Side-chain swaps in a minibinder against carbonic anhydrase

The target was carbonic anhydrase, an enzyme that interconverts carbon dioxide and bicarbonate. The site was a mostly helical surface on which nonpolar side chains lay among charged ones.

Target sequence: MVSGKFGTVINCIDGRTQLPVSNWIKENYSVDYVDTITEPGPDKVFLEANIEKIEQIKSKILISIKAHNSTLIVIAGHHDCAANPISKDEHLIQIRTSISLIKSWNLPVKVMGLWVNDQWKVQLVDE

Starting binder, 63 residues: MVRVLIIVAEVIIDEFENGRAGSPSKRFLEEALRRFRERAAEINPSERVLSLLRELERAVEAA

Structure prediction before any mutation:
Amino acid sequence: MVSGKFGTVINCIDGRTQLPVSNWIKENYSVDYVDTITEPGPDKVFLEANIEKIEQIKSKILISIKAHNSTLIVIAGHHDCAANPISKDEHLIQIRTSISLIKSWNLPVKVMGLWVNDQWKVQLVDE
Amino acid sequence: MVRVLIIVAEVIIDEFENGRAGSPSKRFLEEALRRFRERAAEINPSERVLSLLRELERAVEAA
């Protein structure tokens, strides 16, 4: 068992979101480390039901839970995403869909969503 | 694949029907319907899948 508390995030490959999201999780959920899984436009991947990509993401989440005892899964979407160039409102729907889909796996984890806005500030997505 | 398809459709329909701020636009629903039809055509759709298809069609009409 590794030392410290871990969370897991599914984030975009976009470097502009990496530190803001990881720092927010550490500051707001008292985790020491954030395992980072990247996928271009990950909220879109879940909404579009891209089974191959979703299964690859899930397998990495399972590693984080099994090896690090992560108790928190975070899905993030962000403003100005090249892989997912849609409105904020549409991103929020995709993020909420992602939350519901991840929750359906019945893993022993808290699941939440984050939105990175046009000021590159992180906001919690309402369920 | 079928479980994923059902969950996605259920969430989109719920977003539309419950009147939350940022409800899906007609264009968003039309694209969701197009994807759902494509995926449903790749399988022998259950009664639940067919029911969700009809609900999504109604949401598009109402939007």

Every structure described here was modelled, and every gain, loss or lack of effect was a computed estimate rather than a measurement.

At the start, the binder's first helix laid Val4, Ile7, Val8, Val11 and Ile12 across a patch that included target Leu47, Thr97 and Leu101, while its Glu15 formed a salt bridge with target Arg96. A loop led to the second helix, which contributed Arg27, Phe28, Arg35 and Arg39. Each variant made two swaps in the parent, the best binder up to that point, and was compared with it.

Gly22→Arg with Phe28→Met was computed to be strongly unfavorable. In the parent, Phe28 rested against target Leu47, Glu90 and Ile93, and Gly22 in the loop grazed target Asp89 and Ile93. The variant could not be placed reliably on the target. Flexible methionine may have been a poor substitute for the flat ring, or the loop may have needed glycine's backbone freedom.

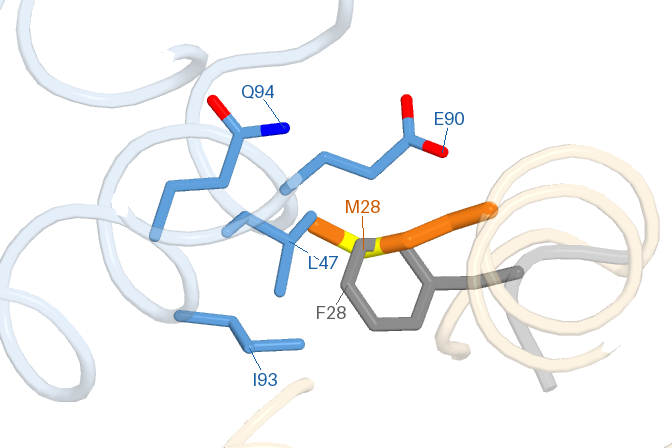
Phe28→Met beside target Leu47, Glu90, Ile93 and Gln94, with the old side chain in gray, the new one in orange and target residues in blue. Here and below, any dashes link polar atoms that lie close in one sampled model; some don't hold up in repeat predictions, and the text doesn't count them.

Ile7→Val with Gly22→Lys scored below the parent. Ile7 had lain against target Ser100 and Leu101, and valine shortened it by one carbon, while lysine put a long, charged side chain where there had been none. With no dependable model of the complex, the two effects could not be separated.

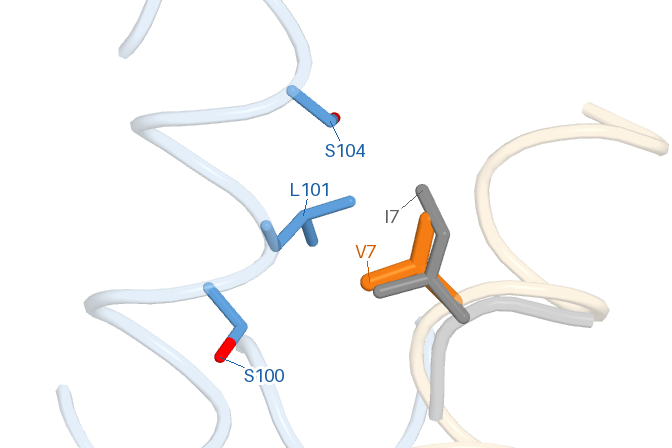
Ile7→Val near target Ser100, Leu101 and Ser104.

The pairing of Ile12→Leu and Gly22→Tyr underperformed in silico and gave no trustworthy binding arrangement. Leucine changed the branching of a side chain that had met target Leu47, and tyrosine added bulk to the loop. Arginine, lysine and tyrosine at position 22 had all accompanied losses, suggesting little tolerance for large residues, although none was tested alone.

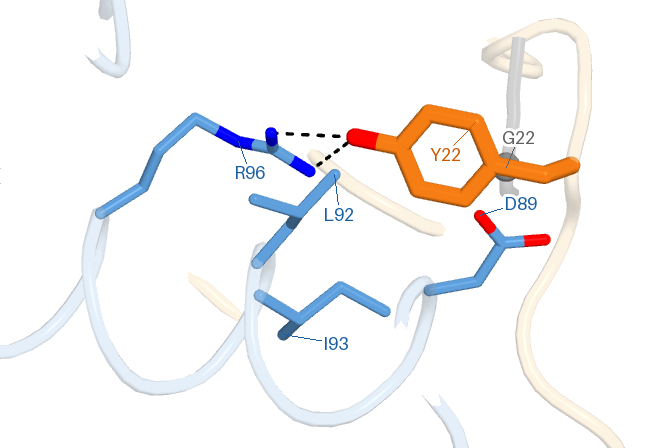
Gly22→Tyr with target Asp89, Leu92, Ile93 and Arg96.

Arg27→Met with Phe28→Lys was predicted to diminish binding sharply. These neighboring swaps removed the salt bridge from Arg27 to target Glu90 and put a charge where the ring had covered target Leu47 and Ile93. The variant's placement was uncertain, but either change could plausibly have weakened the second helix's hold.

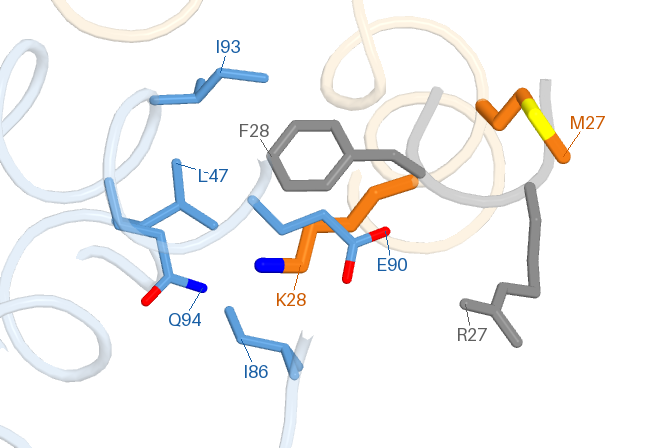
Phe28→Lys and Arg27→Met, overlaid on the parent's pose, near target Leu47, Glu90 and Ile93.

Phe28→Arg combined with Arg39→Ser scored far below the parent, with no well-defined complex. Arg39 had hydrogen-bonded to the backbone of target Glu48 and Ala49, a reach that serine probably could not match. Arginine at position 28, like lysine, seemed ill suited to a partly nonpolar surface despite the nearby target Glu90.

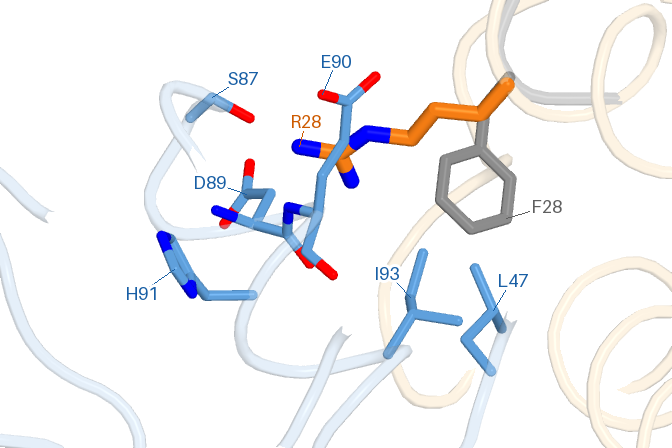
Phe28→Arg, overlaid on the parent's pose, near target Leu47, Asp89, Glu90 and Ile93.

Arg3→Pro with Arg35→His was predicted to be harmless but offered no gain, and the parent was kept. Proline, early in the first helix, gave up a hydrogen bond to the backbone of target Ser104. His35 stayed against target Glu48 and added a hydrogen bond to it, and binder Phe28 gained contact with target Gln94. These changes either offset one another or mattered little.

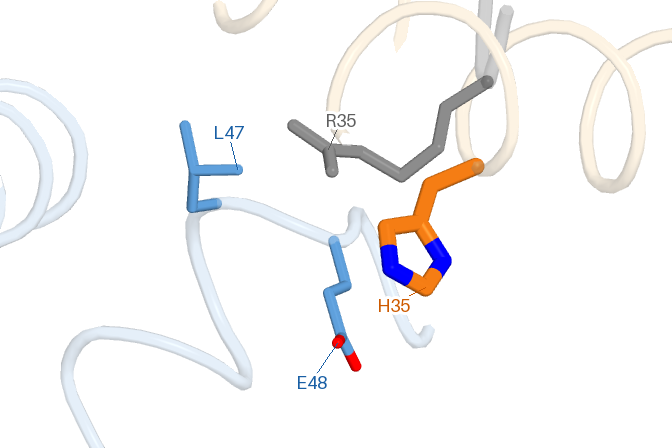
Arg35→His beside target Leu47 and Glu48.

Leu29→Met with Arg35→Ala was predicted to boost binding greatly. Position 29, in the second helix, had no sustained target contact before or after, and Ala35 still met target Glu48. Elsewhere, binder Ser25 gained a backbone hydrogen bond to target Glu90, binder Phe28 exchanged target Leu47 for Ile86 and Gln94, and binder Arg3 let go of target Ser104. A smaller residue at 35 or altered internal packing at 29 may have let the binder settle differently. Both swaps were carried forward in the new parent.

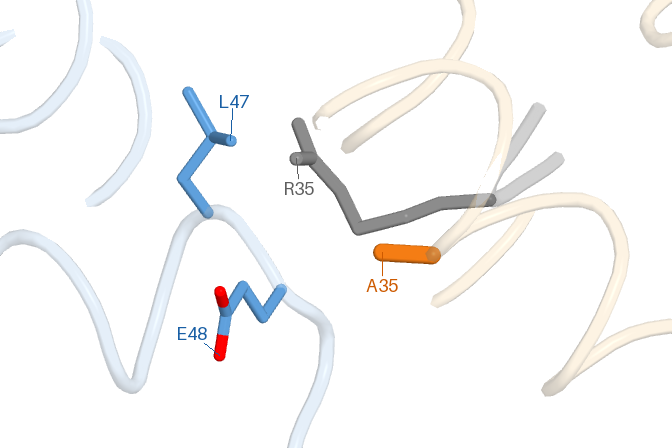
Arg35→Ala beside target Leu47 and Glu48.

Arg27→Ala with Phe36→Gln was computed to be unfavorable. Neither original residue steadily engaged the target in this parent. Gln36 brushed target Leu47, Glu48 and Ala49, while binder Arg39 lost its hydrogen bond to the backbone of target Glu48 and binder Glu31 approached that residue's like charge. Removing the ring may have shifted the second helix, at a cost that renewed contact between binder Val8 and target Leu47 did not cover.

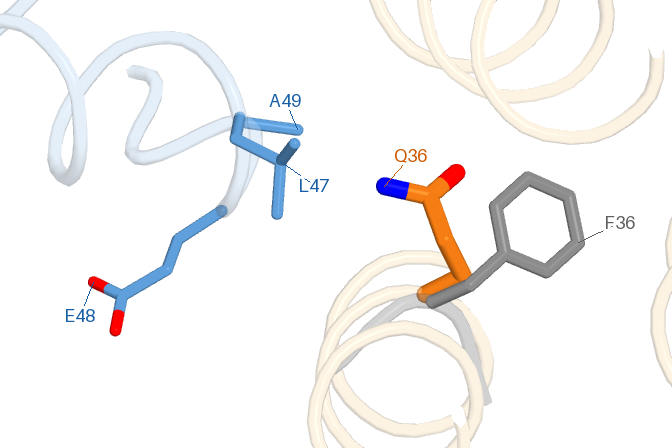
Phe36→Gln with target Leu47, Glu48 and Ala49.

Ser25→Met with Ala35→Arg underperformed by a wide margin in silico, and no reliable complex emerged. Ser25 in the loop had hydrogen-bonded to target Glu90 through both backbone and side chain, and methionine lacked the necessary hydroxyl. Restoring Arg35 may also have undone part of the earlier gain.

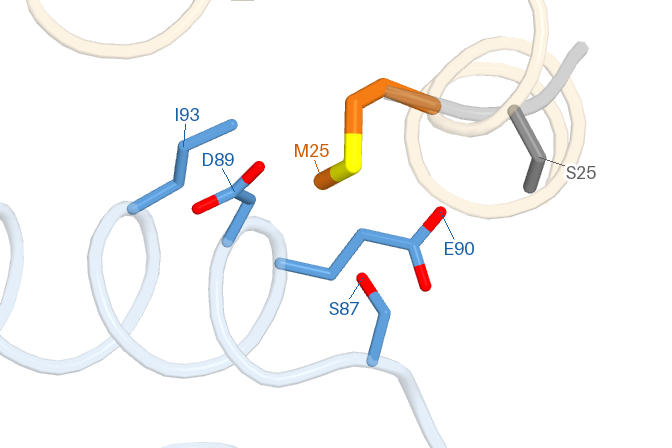
Ser25→Met, overlaid on the parent's pose, near target Ser87, Asp89, Glu90 and Ile93.

Together, Ala21→Val and Phe28→Tyr were predicted to be very harmful, leaving the binding arrangement unresolved. Phe28 had nestled among target Ile86, Glu90, Ile93 and Gln94, where even an added hydroxyl might not fit. Alternatively, branched valine may have strained the loop where Ala21 had skimmed target Asp89.

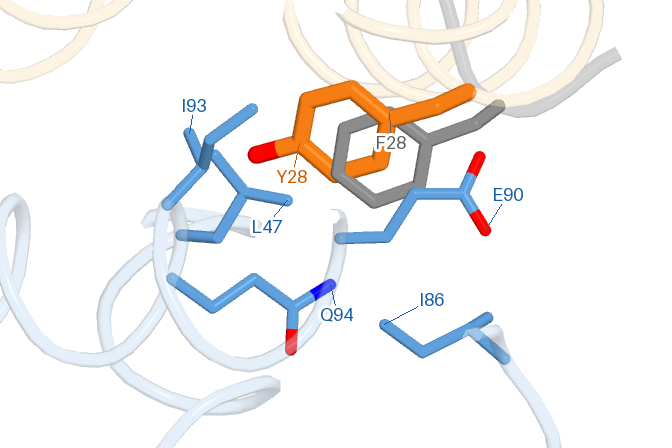
Phe28→Tyr among target Leu47, Ile86, Glu90, Ile93 and Gln94.

Val11→Tyr with Ile12→Tyr scored far below the parent. The original side chains had fitted against target Thr97 and Leu47, respectively. The variant could not be positioned with confidence, but two large rings were probably too bulky for this close-fitting face of the first helix.

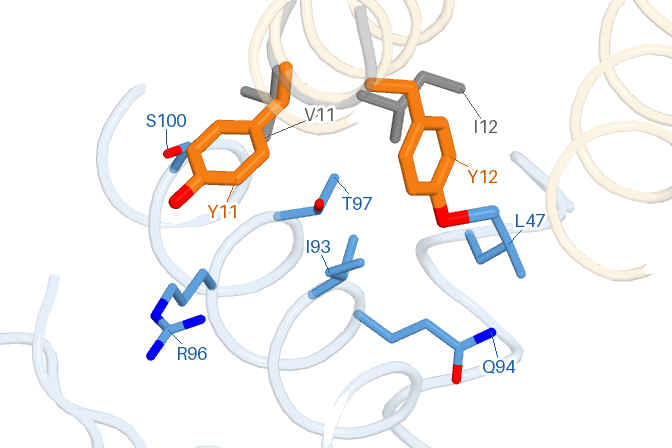
Val11→Tyr and Ile12→Tyr near target Leu47, Ile93 and Thr97.

Ile7→Val with Arg27→Ala was computed to be about neutral and was not retained. Val7 kept contact with target Leu101 but not Ser100, position 27 remained free of steady contacts, and binder Glu31 again neared target Glu48. This parent apparently needed neither isoleucine's extra carbon nor the arginine.

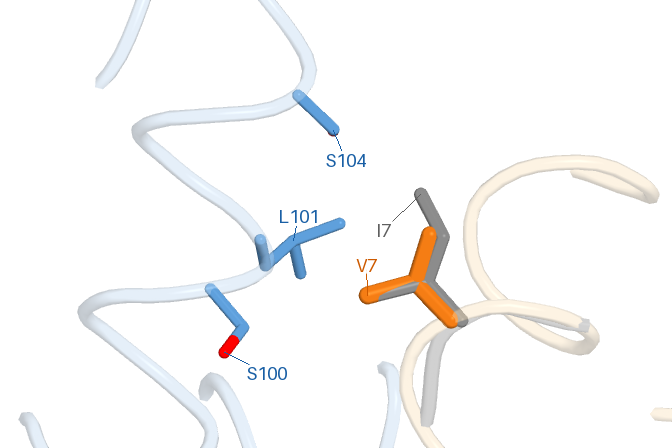
Ile7→Val facing target Ser100, Leu101 and Ser104.

Glu15→Gln with Arg20→Tyr was predicted to diminish binding greatly. Gln15 hydrogen-bonded to target Thr97 and the backbone of target Ile93 but lost the salt bridge to target Arg96. In the loop, Arg20 had bonded to the backbone of target Asp126 and Glu127, whereas Tyr20 only grazed target Arg96. The lost interactions seemed to outweigh both the new contacts and any relief of repulsion between the two arginines.

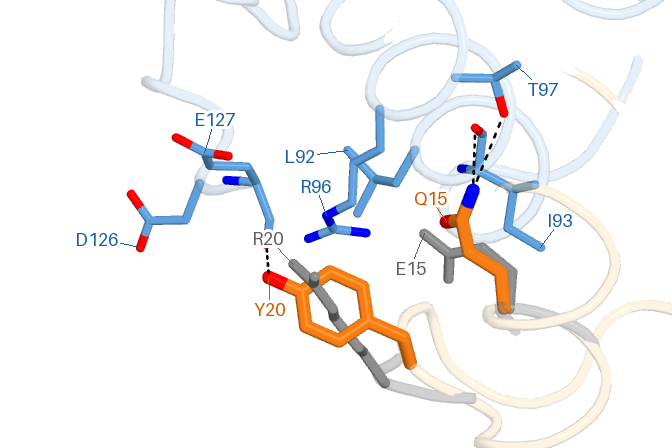
Glu15→Gln and Arg20→Tyr with target Ile93, Arg96, Thr97, Asp126 and Glu127.

The combination of Ile7→Met and Phe28→His was computed to be highly unfavorable and yielded no credible placement. Methionine lengthened the side chain facing target Ser100 and Leu101. Histidine offered target Ile86 and Ile93 a smaller, more polar ring, so the result was consistent with a preference for phenylalanine's size and nonpolar character.

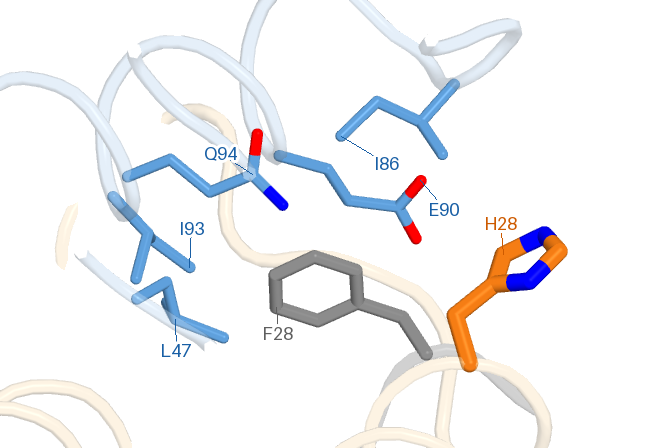
Phe28→His, overlaid on the parent's pose, among target Ile86, Glu90, Ile93 and Gln94.

Leu5→Lys with Glu15→Trp underperformed severely in silico, and its contacts could not be assigned. Leu5, in the first helix, had only a marginal contact with target Ala49, whereas Glu15 had leaned on target Ile93 and paired with target Arg96. As with glutamine, losing that charge pair was a plausible cause, though tryptophan's bulk or the new lysine may have contributed.

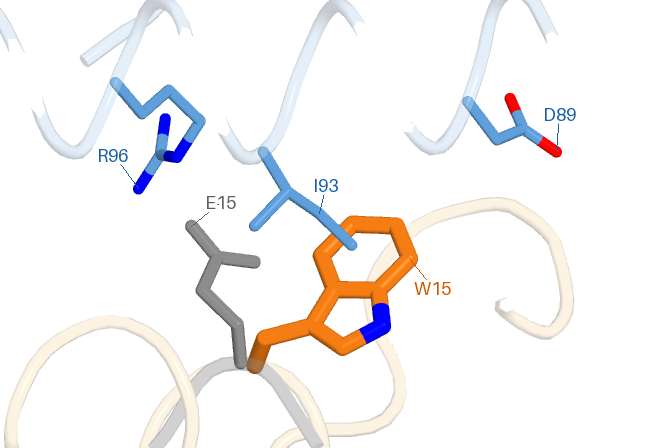
Glu15→Trp near target Asp89, Ile93 and Arg96.

Two loop swaps, Ala21→Gln and Ser25→Pro, were predicted to be very harmful. Gln21 made only glancing contact with target Asp89 and Leu92. Pro25 still touched target Glu90 but, lacking both a backbone NH and a hydroxyl, formed neither of serine's hydrogen bonds. Binder Phe28 also lost target Ile86. A restored salt bridge from binder Arg27 to target Glu90 apparently did not compensate.

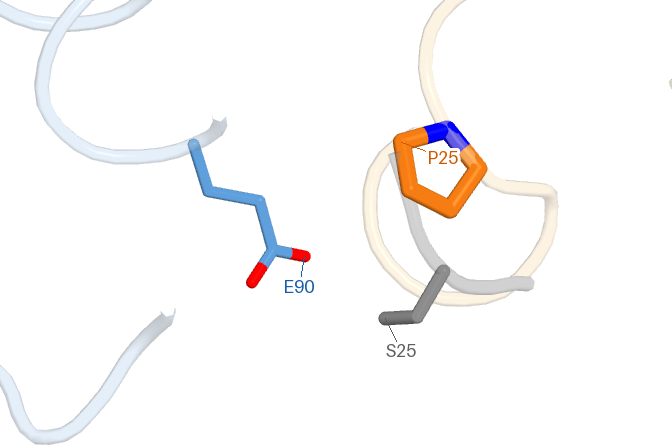
Ser25→Pro beside target Glu90.

Ile7→Val with Arg39→Gln scored far below the parent and produced no dependable complex. Because Val7 had been tolerated in this parent alongside Ala27, the glutamine was the likelier cause. Shorter and uncharged, it may have been unable to replace arginine's hydrogen bonds to the backbone of target Glu48 and Ala49.

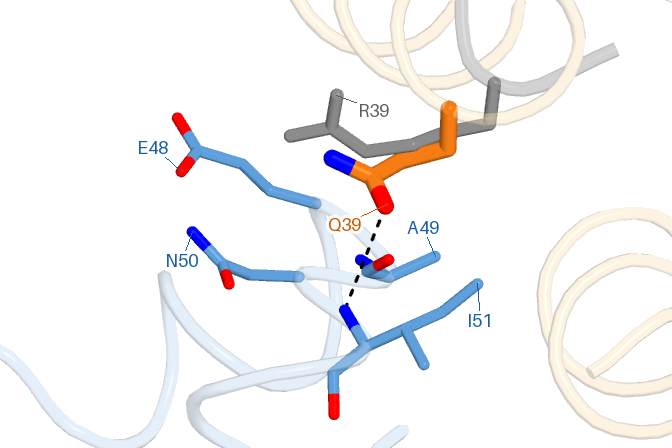
Arg39→Gln with target Glu48, Ala49, Asn50 and Ile51.

Ser25→Asn with Phe28→Met was computed to be strongly unfavorable. Both original residues had engaged target Glu90, one by hydrogen bonding and the other with its ring. The variant's geometry was uncertain, but keeping one position polar and the other nonpolar was not enough, which suggested that shape mattered too.

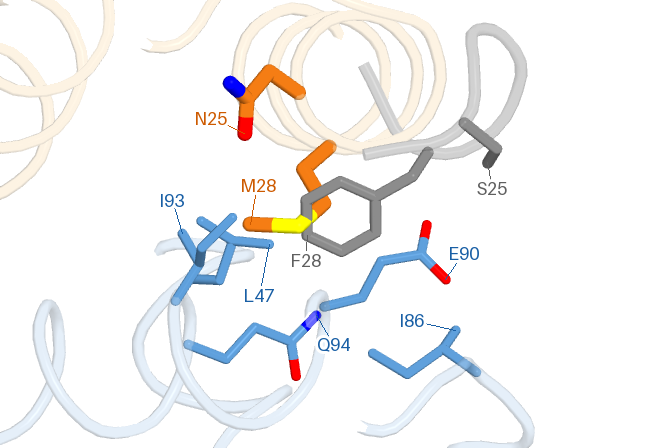
Phe28→Met and Ser25→Asn near target Ile86, Glu90, Ile93 and Gln94.

Val2→Asp with Ile7→Val outperformed the parent in silico, and both swaps were kept. Position 2 had no sustained target contact in either form, and Val7 met target Ser100 and Leu101 as isoleucine had, so the contacts did not explain the gain. Aspartate often stabilizes the amino-terminal end of a helix and may have done so here, but it was not tested alone.

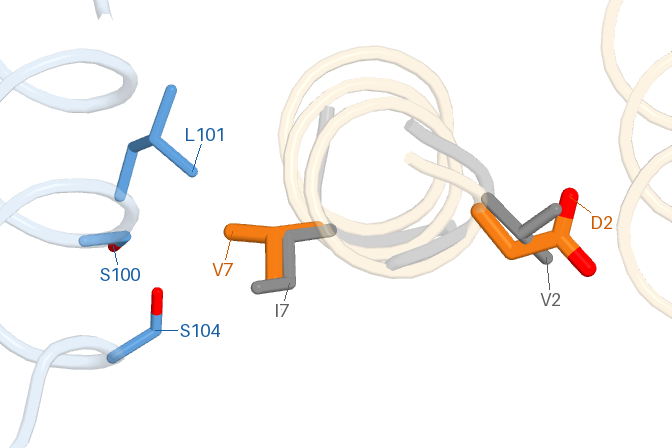
Ile7→Val and Val2→Asp, shown with target Ser100, Leu101 and Ser104.

This last variant was the best overall. It carried Val2→Asp, Ile7→Val, Leu29→Met and Arg35→Ala, scored far above the starting design and had a confidently predicted interface.

Final binder: MDRVLIVVAEVIIDEFENGRAGSPSKRFMEEALRAFRERAAEINPSERVLSLLRELERAVEAA

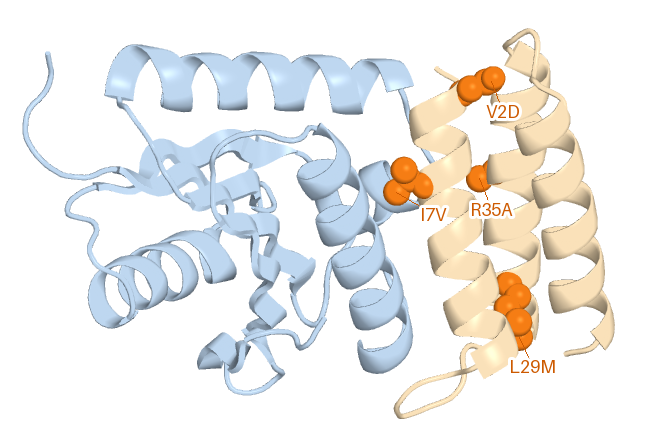
The whole final complex, with the target in pale blue, the binder in pale orange and side chains that differ from the start as orange spheres.

For this target, the predictions favored compact nonpolar side chains along the binder's first helix, with valines at 4, 7, 8 and 11 and isoleucine at 12 covering target Leu47, Ala49, Thr97, Ser100 and Leu101. On the second helix they favored phenylalanine at 28, against target Ile86, Glu90, Ile93 and Gln94, and a small residue at 35 together with methionine at 29. Polar anchors surrounded this core: Glu15 paired with target Arg96, Ser25 bonded to target Glu90, Arg20 reached the target backbone at Asp126 and Glu127, and Arg39 did so at Glu48 and Ala49. Because swaps came in pairs, these preferences remained inferences. Within that limit, the predictions argued against replacing Phe28, even with a similar ring, removing the polar anchors, or adding bulk at binder positions 11, 12, 21 and 22.